The target is the transcription and mRNA export factor SUS1 from Mortierellaceae.

Target sequence: MYRHQLNSGPERHRTAPSMSSLTNDNLRSNLHRELVESGKRDQLVELLRARLIESGWRDDLKAYTKERIQSRETTMSVDEVIKEVGPHARATVPDKVKTELLALVSTFIEDNM

Starting minibinder sequence: MISKEIVDKFLALAGIGSLNGEEAGPKEFFDALLHFLIKYHVAKEKGDEEKEEEISKEFQKFMKKFFKKFLKKERKKKKK

Modelled complex:
Amino acid sequence: MYRHQLNSGPERHRTAPSMSSLTNDNLRSNLHRELVESGKRDQLVELLRARLIESGWRDDLKAYTKERIQSRETTMSVDEVIKEVGPHARATVPDKVKTELLALVSTFIEDNM
Amino acid sequence: MISKEIVDKFLALAGIGSLNGEEAGPKEFFDALLHFLIKYHVAKEKGDEEKEEEISKEFQKFMKKFFKKFLKKERKKKKK
């Protein structure tokens, strides 16, 4: 899904502000850094999401959401459902997974800060 | 299958920020990721594509802001 977002932008008006010499080295360094940082963010998000899915958390959230929606006598909006199921969803993250995910985020911050 | 006590414990953990700092730390990122995943899943379950897109944009905006702080610290670290 992320890959199907078209890069619509041949737009490149990120102009260098000052200089007697805008260097290609500065532009190349900035582009390289952006690629590395984007890849690290995507890897972290995917890793955390995969761990949550492996724990059964997403399946539990899906089942609980269906139950709460079906048990209501009135139609619920998305925002109302989020408020209804959010506390349960946060509470059902297994302690082991929570500890692992927090450590992964902490390591990511230390390695990329 | 509900436990408000567990939710309160998780919220207390989210408020600690103890792993790496007092500002935008691991708990803030983790809480935001959970928040996004919950909202996105609910919108998907309801079939609300407009809300799905809104939530994705909200999360991407948060990701850019959060990692902007990392990028500044990372640059200082790599400067030796």

Every structure and binding effect described here was computed rather than measured.

## Trial 1: I6Y, F30Y and V42Y

Tyrosine replaced binder residues I6 in helix 1 and F30 and V42 in helix 2. The starting design, the first parent, had no reliable placement on the target, so their contacts were unknown. The variant came out behind in the prediction and was dropped. It also lacked a reliable placement, leaving no contacts to explain the result.

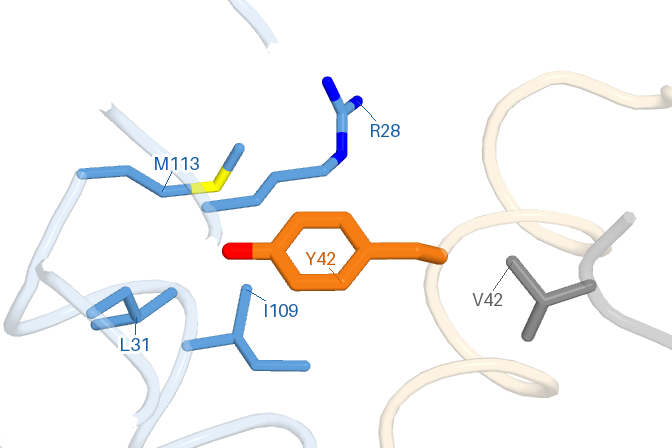
V42Y near target R28, L31, I109 and M113, with the old binder laid onto the new pose, the old side chain gray, the new one orange and target residues blue. Here and below, any dashes link polar atoms that lie close in one sampled model; some don't hold up in repeat predictions, and the text doesn't count them.

## Trial 2: P26A

Alanine replaced P26 in the binder's helix 2, again with no dependable starting contacts. The swap was predicted to improve binding, and the variant became the parent. The binder now had a credible pose, with A26 against target V105 and S106. Alanine favors helices and is compact, so it may have steadied helix 2 or let it sit closer to the target.

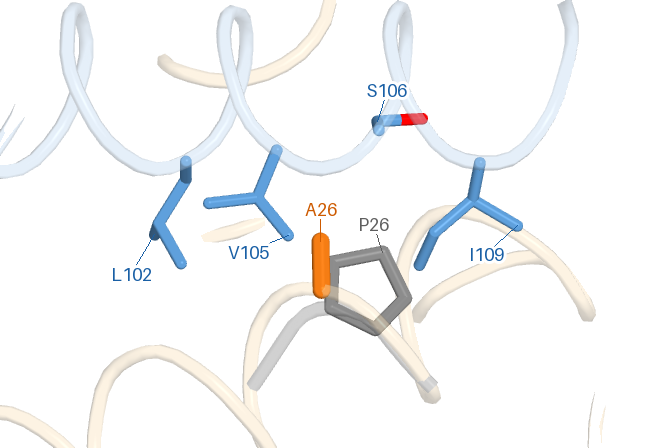
P26A with target L102, V105, S106 and I109.

## Trial 3: F70S

Binder F70, in a loop before helix 4, rested on target I109 and M113 and was changed to serine. Predicted affinity fell sharply, and the parent stayed. The variant had no trustworthy pose. This particular parent may have relied on the ring's hydrophobic contact, which a small polar side chain could not supply.

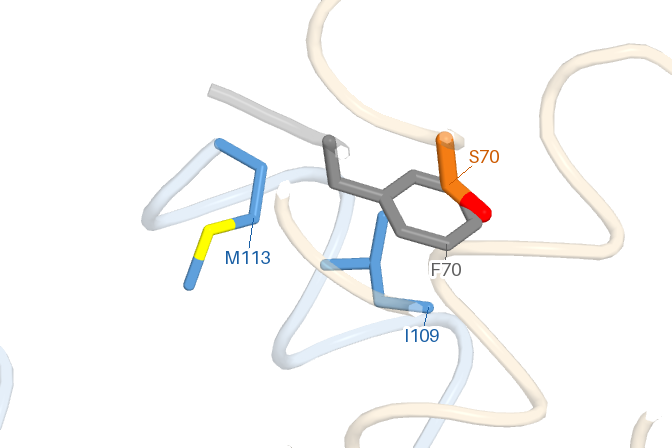
F70S with target I109 and M113, the variant laid onto the earlier design's pose.

## Trial 4: L34W and F70L

In the binder, L34 of helix 2 lay against target W57 and V93, and F70 against I109 and M113. With tryptophan and leucine in their places, the design scored far below the parent and was discarded. It could not be placed with confidence. Tryptophan may have been too bulky, or leucine a poor substitute for the ring, and the trial could not separate the two.

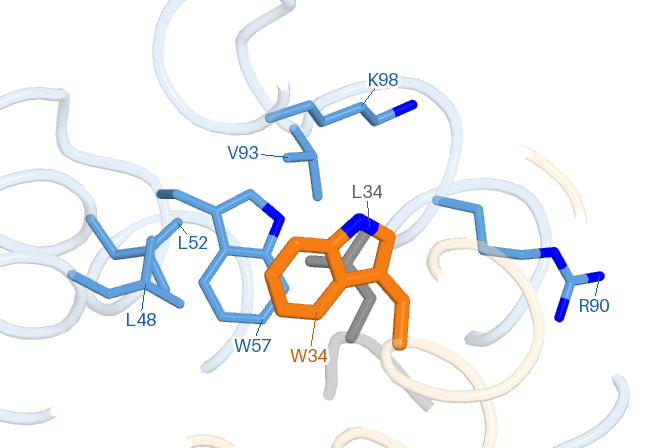
L34W with target L48, L52, W57, R90, V93 and K98.

## Trial 5: F10L and Q60R

Binder F10 in helix 1, which touched target L102, became leucine, while Q60 in helix 3, which had no lasting contact, became arginine. The variant ranked about level with the parent and was not kept. The pose shifted: L10 only grazed target A103, R60 found no partner, and binder I38 lost target R90. The ring's contact with L102 therefore appeared dispensable.

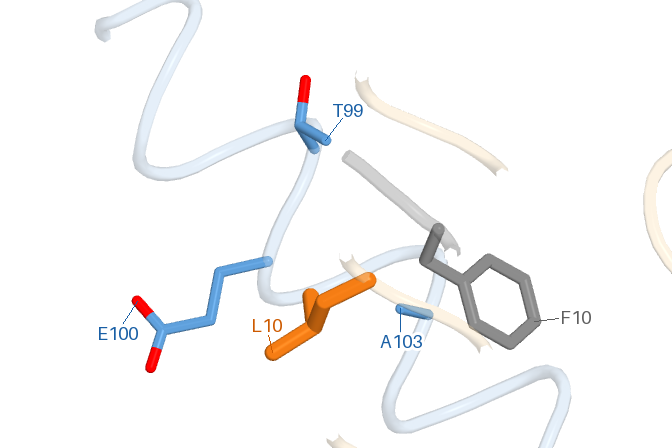
F10L with target T99, E100 and A103, the old binder laid onto the new pose.

## Trial 6: F10Q

Binder F10, still against target L102, was replaced by glutamine alone. Predicted affinity rose greatly, making this the new parent. Q10 made no stable target contact, so new contacts did not explain the gain. One possibility is that a hydrophobic residue here, whether phenylalanine or leucine, encouraged a less favorable arrangement of helix 1.

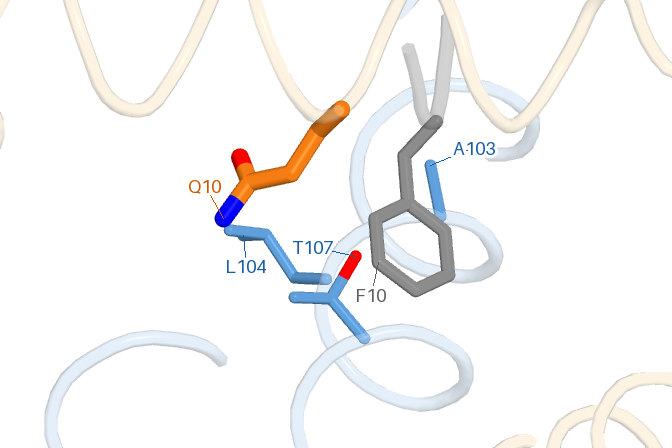
F10Q with target A103, L104 and T107, the old binder laid onto the new pose.

## Trial 7: L33V

Binder L33 in helix 2 met target L48 and was shortened to valine. The prediction hardly moved, and leucine was retained. V33 still reached L48, suggesting that either aliphatic side chain could serve this hydrophobic contact.

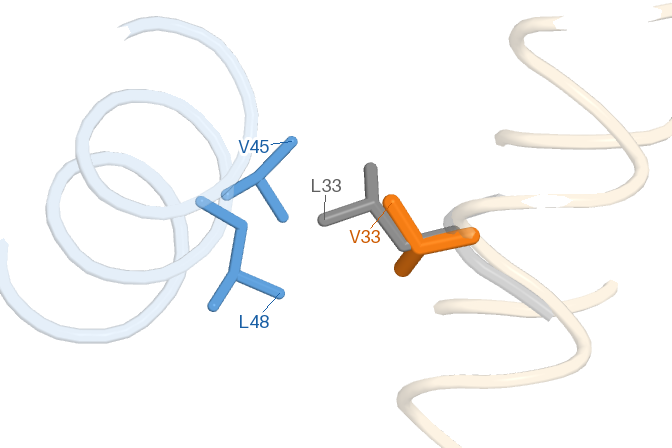
L33V with target V45 and L48.

## Trial 8: V42F

Phenylalanine replaced binder V42, which nestled against target V78, V81 and I82. The swap was predicted to impair binding severely and was rejected. No reliable pose remained. Although this patch is hydrophobic, a ring probably needed more room than it offered, in keeping with the poorer prediction for the design containing V42Y.

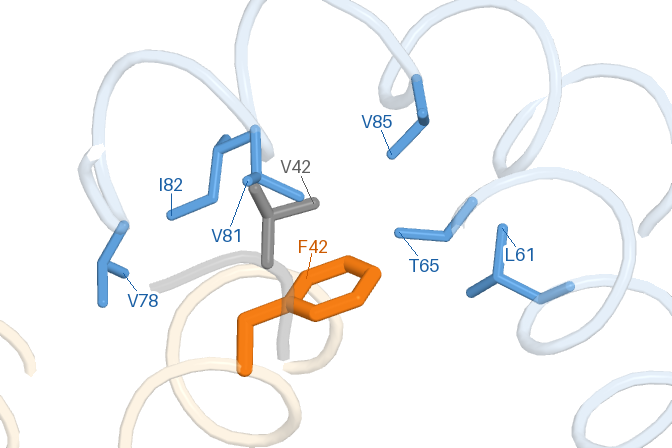
V42F with target L61, T65, V78, V81, I82 and V85.

## Trial 9: K46L and K77R

Binder K46 in helix 2 lay along target I69 and V78 and hydrogen-bonded to the backbone of M76. It became leucine, while binder K77 in helix 4, without a steady partner, became arginine. Predicted binding was essentially unchanged, so the parent stood. L46 kept I69 and V78 and added V81, but the hydrogen bond disappeared and binder V42 lost V78. R77 remained unengaged. The gains and losses may have cancelled.

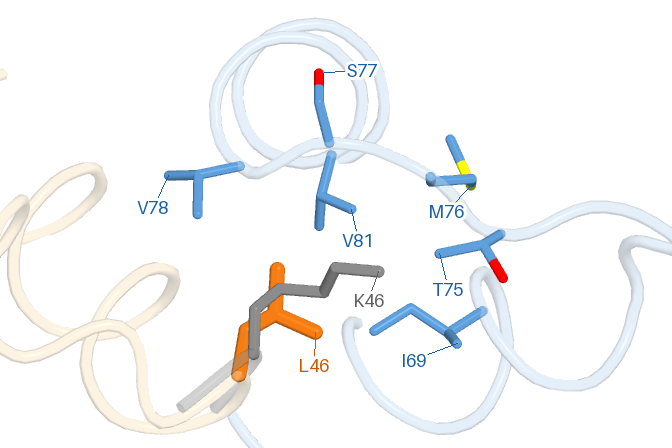
K46L with target I69, T75, M76, S77, V78 and V81.

## Trial 10: K73I

Isoleucine replaced K73, a binder helix 4 residue with no persistent target contact. The variant scored about the same as the parent and was set aside. I73 found no partner either, so the added hydrophobic surface apparently had nothing on the target to cover.

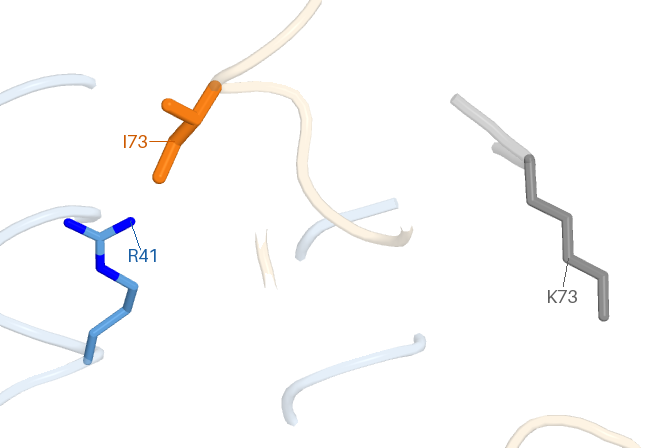
K73I with target R41, the old binder laid onto the new pose.

## Trial 11: L34Y, A43F and F59W

Three binder residues became larger aromatics. L34 had touched target W57, R90 and V93, A43 had brushed V78, and F59 in helix 3 had rested on V45. The design came out far behind in the prediction and was dropped. It had no dependable pose. Crowding was a plausible cause, as with L34W, but neither large swap at position 34 was tested alone.

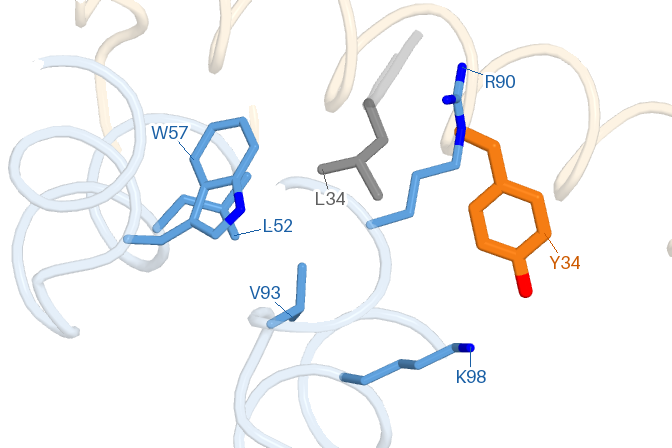
L34Y with target L52, W57, R90, V93 and K98, the variant laid onto the earlier design's pose.

## Trial 12: A26L

Binder A26, against target V105 and S106, was enlarged to leucine. The variant ranked far lower, and alanine stayed. The binder could no longer be positioned reliably. Leucine also favors helices, so size was the likelier problem: alanine's single methyl group seems to have allowed a close approach that leucine blocked.

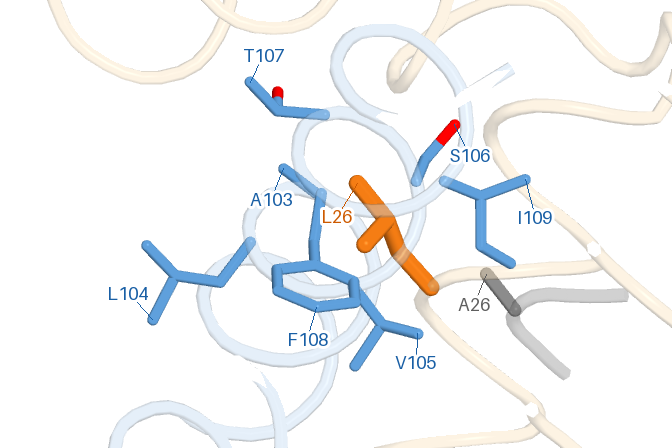
A26L with target residues A103 through I109, the variant laid onto the earlier design's pose.

## Trial 13: L13R

Arginine replaced L13 in the binder's helix 1, which had no regular contact with the target. Predicted affinity held roughly steady, and the swap was not adopted. R13 formed no lasting salt bridge or other contact, which probably explains why such a large chemical change mattered so little.

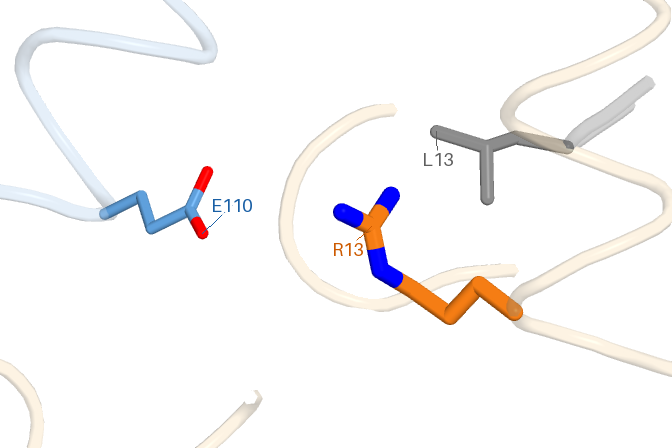
L13R with target E110, the old binder laid onto the new pose.

## Trial 14: H41N, K46M and L71Y

Binder H41 in helix 2 touched target L61 and K62, while K46 met I69 and V78 and hydrogen-bonded to the M76 backbone. Binder L71 in helix 4 skimmed target E37 and R41. With all three swaps, the design scored above the parent and replaced it.

N41 now lay against target R58, M46 spread across I69, S77, V78 and V81, and Y71 had no steady partner. Binder V42 gained target T65 and lost V78. Flexible methionine may have suited this largely hydrophobic patch, but leucine had covered much of it without a predicted gain, and no single swap could take the credit.

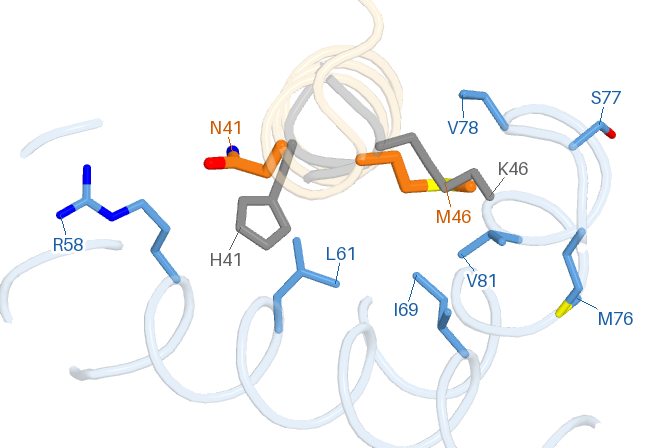
K46M and H41N with target R58, L61, I69, M76, S77, V78 and V81.

## Trial 15: K9E and F70N

Binder K9 in helix 1, with no consistent target contact, became glutamate, and F70, then touching target M113, became asparagine. The pair came out ahead in the prediction and was carried forward.

Neither new residue held a target contact, but binder F66, F67 and Y71 all gained M113. These neighboring rings may have taken over from F70. That could explain the contrast with F70S, whose parent lacked Y71 and other later swaps, although asparagine's own backbone preferences or K9E could also have contributed.

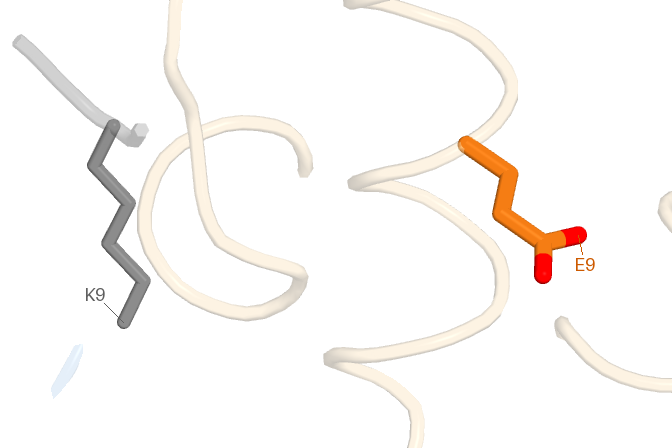
K9E, with the old binder laid onto the new pose and no target residue close enough to be drawn.

## Trial 16: L34I

Binder L34, against target W57, R90 and V93, was exchanged for its isomer isoleucine. Predicted affinity fell, so leucine remained. I34 kept W57 and gained L52 but lost R90 and V93. Farther away, target M113 traded binder F66 and Y71 for N70 and E74. Since the two side chains are the same size, their branching probably mattered, with leucine fitting this site better.

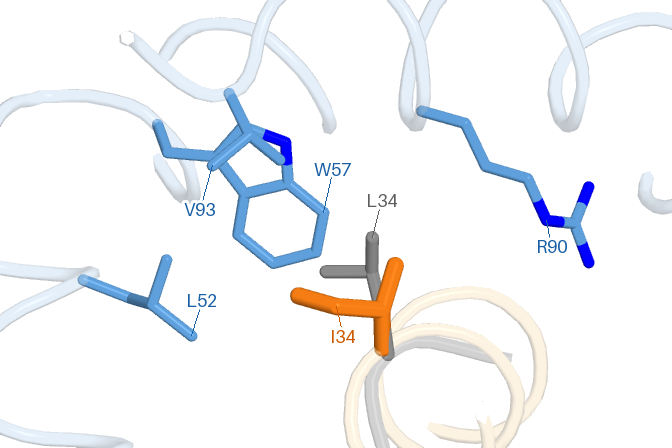
L34I with target L52, W57, R90 and V93.

## Trial 17: M63E

Glutamate replaced binder M63 in helix 3, which lay against target R41 and V45. The swap was predicted to impair binding and was not retained. E63 sat close to the like-charged target D42, and binder F66 lost target M113. Despite the positive R41 nearby, charge repulsion and the loss of hydrophobic packing likely worked against glutamate.

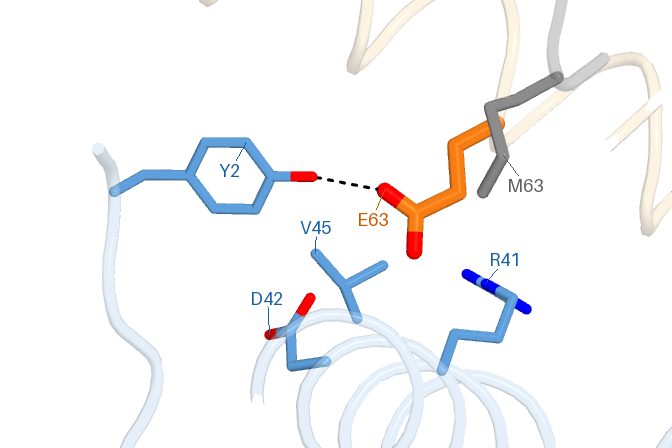
M63E with target Y2, R41, D42 and V45.

## Trial 18: F29Y, I38T and K64E

In binder helix 2, F29 touched target L44, L48 and V105, and I38 touched W57, A89 and R90. Binder K64 in helix 3 had no steady partner. The triple variant scored far below the parent and was discarded.

Y29 lost L48, T38 kept A89 but traded W57 and R90 for L61, and E64 remained unengaged. Elsewhere, binder L34 gained target L52, M63 lost V45, and Y71 lost M113. Placing hydroxyl groups at two hydrophobic contacts was a likely cost, though the swaps were not tested separately.

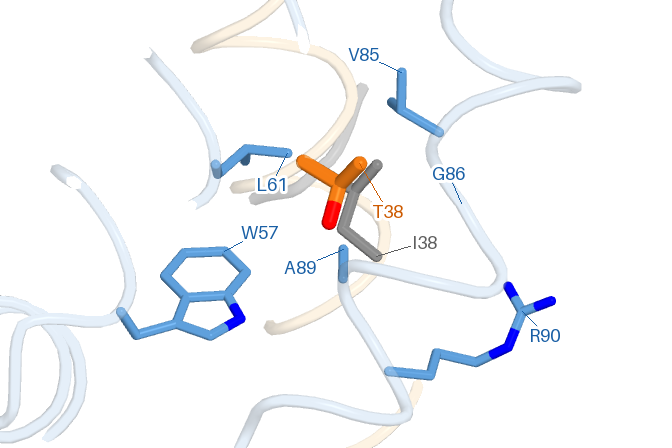
I38T with target W57, L61, V85, G86, A89 and R90.

## The final design

The best design was the one from trial 15, carrying K9E, F10Q, P26A, H41N, K46M, F70N and L71Y. It ranked far higher than the start and had a confidently predicted interface.

Final sequence: MISKEIVDEQLALAGIGSLNGEEAGAKEFFDALLHFLIKYNVAKEMGDEEKEEEISKEFQKFMKKFFKKNYKKERKKKKK

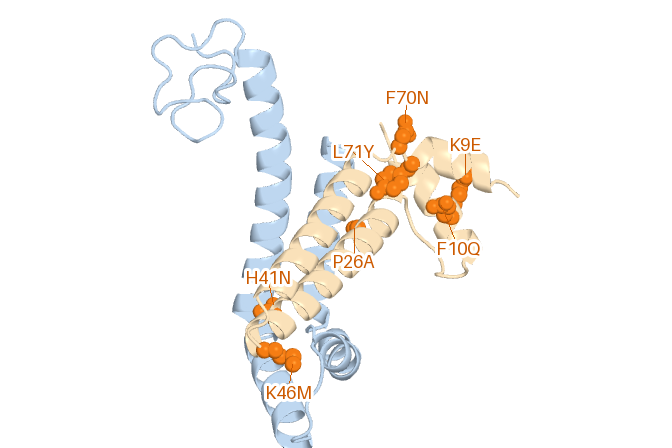
The whole final complex, with the target pale blue, the binder pale orange and side chains that differ from the start as orange spheres.

## What this target wants

The predictions favored a binder whose helix 2 laid closely fitted hydrophobic side chains along the target. Position 26 did best with a small alanine against target L102, V105 and S106. Position 34 favored leucine against target W57, R90 and V93, and position 42 valine against T65, V81 and I82. Position 33 accepted leucine or valine against target L48, while position 46 accommodated lysine, leucine or methionine beside I69 and V78. Binder F29, F30, L37 and I38 completed this face, though none was changed alone.

Beyond helix 2, binder F59 and M63 covered target V45, and the rings of F66, F67 and Y71 gathered around target M113. The final model also had salt bridges from binder E45 to target K66 and binder K51 to target D79, plus a hydrogen bond from binder H35 to target R90, all untested by swaps.

The predictions favored glutamine over phenylalanine at binder position 10 and were largely indifferent to the swaps at 13 and 73. They argued against extra bulk at 26 and 42, isoleucine at 34, and a negative charge at 63 beside target D42. Less directly, they discouraged large rings at 34 and hydroxyl groups at 29 and 38. Removing the ring at 70 was favored only in a design whose neighboring aromatics covered target M113.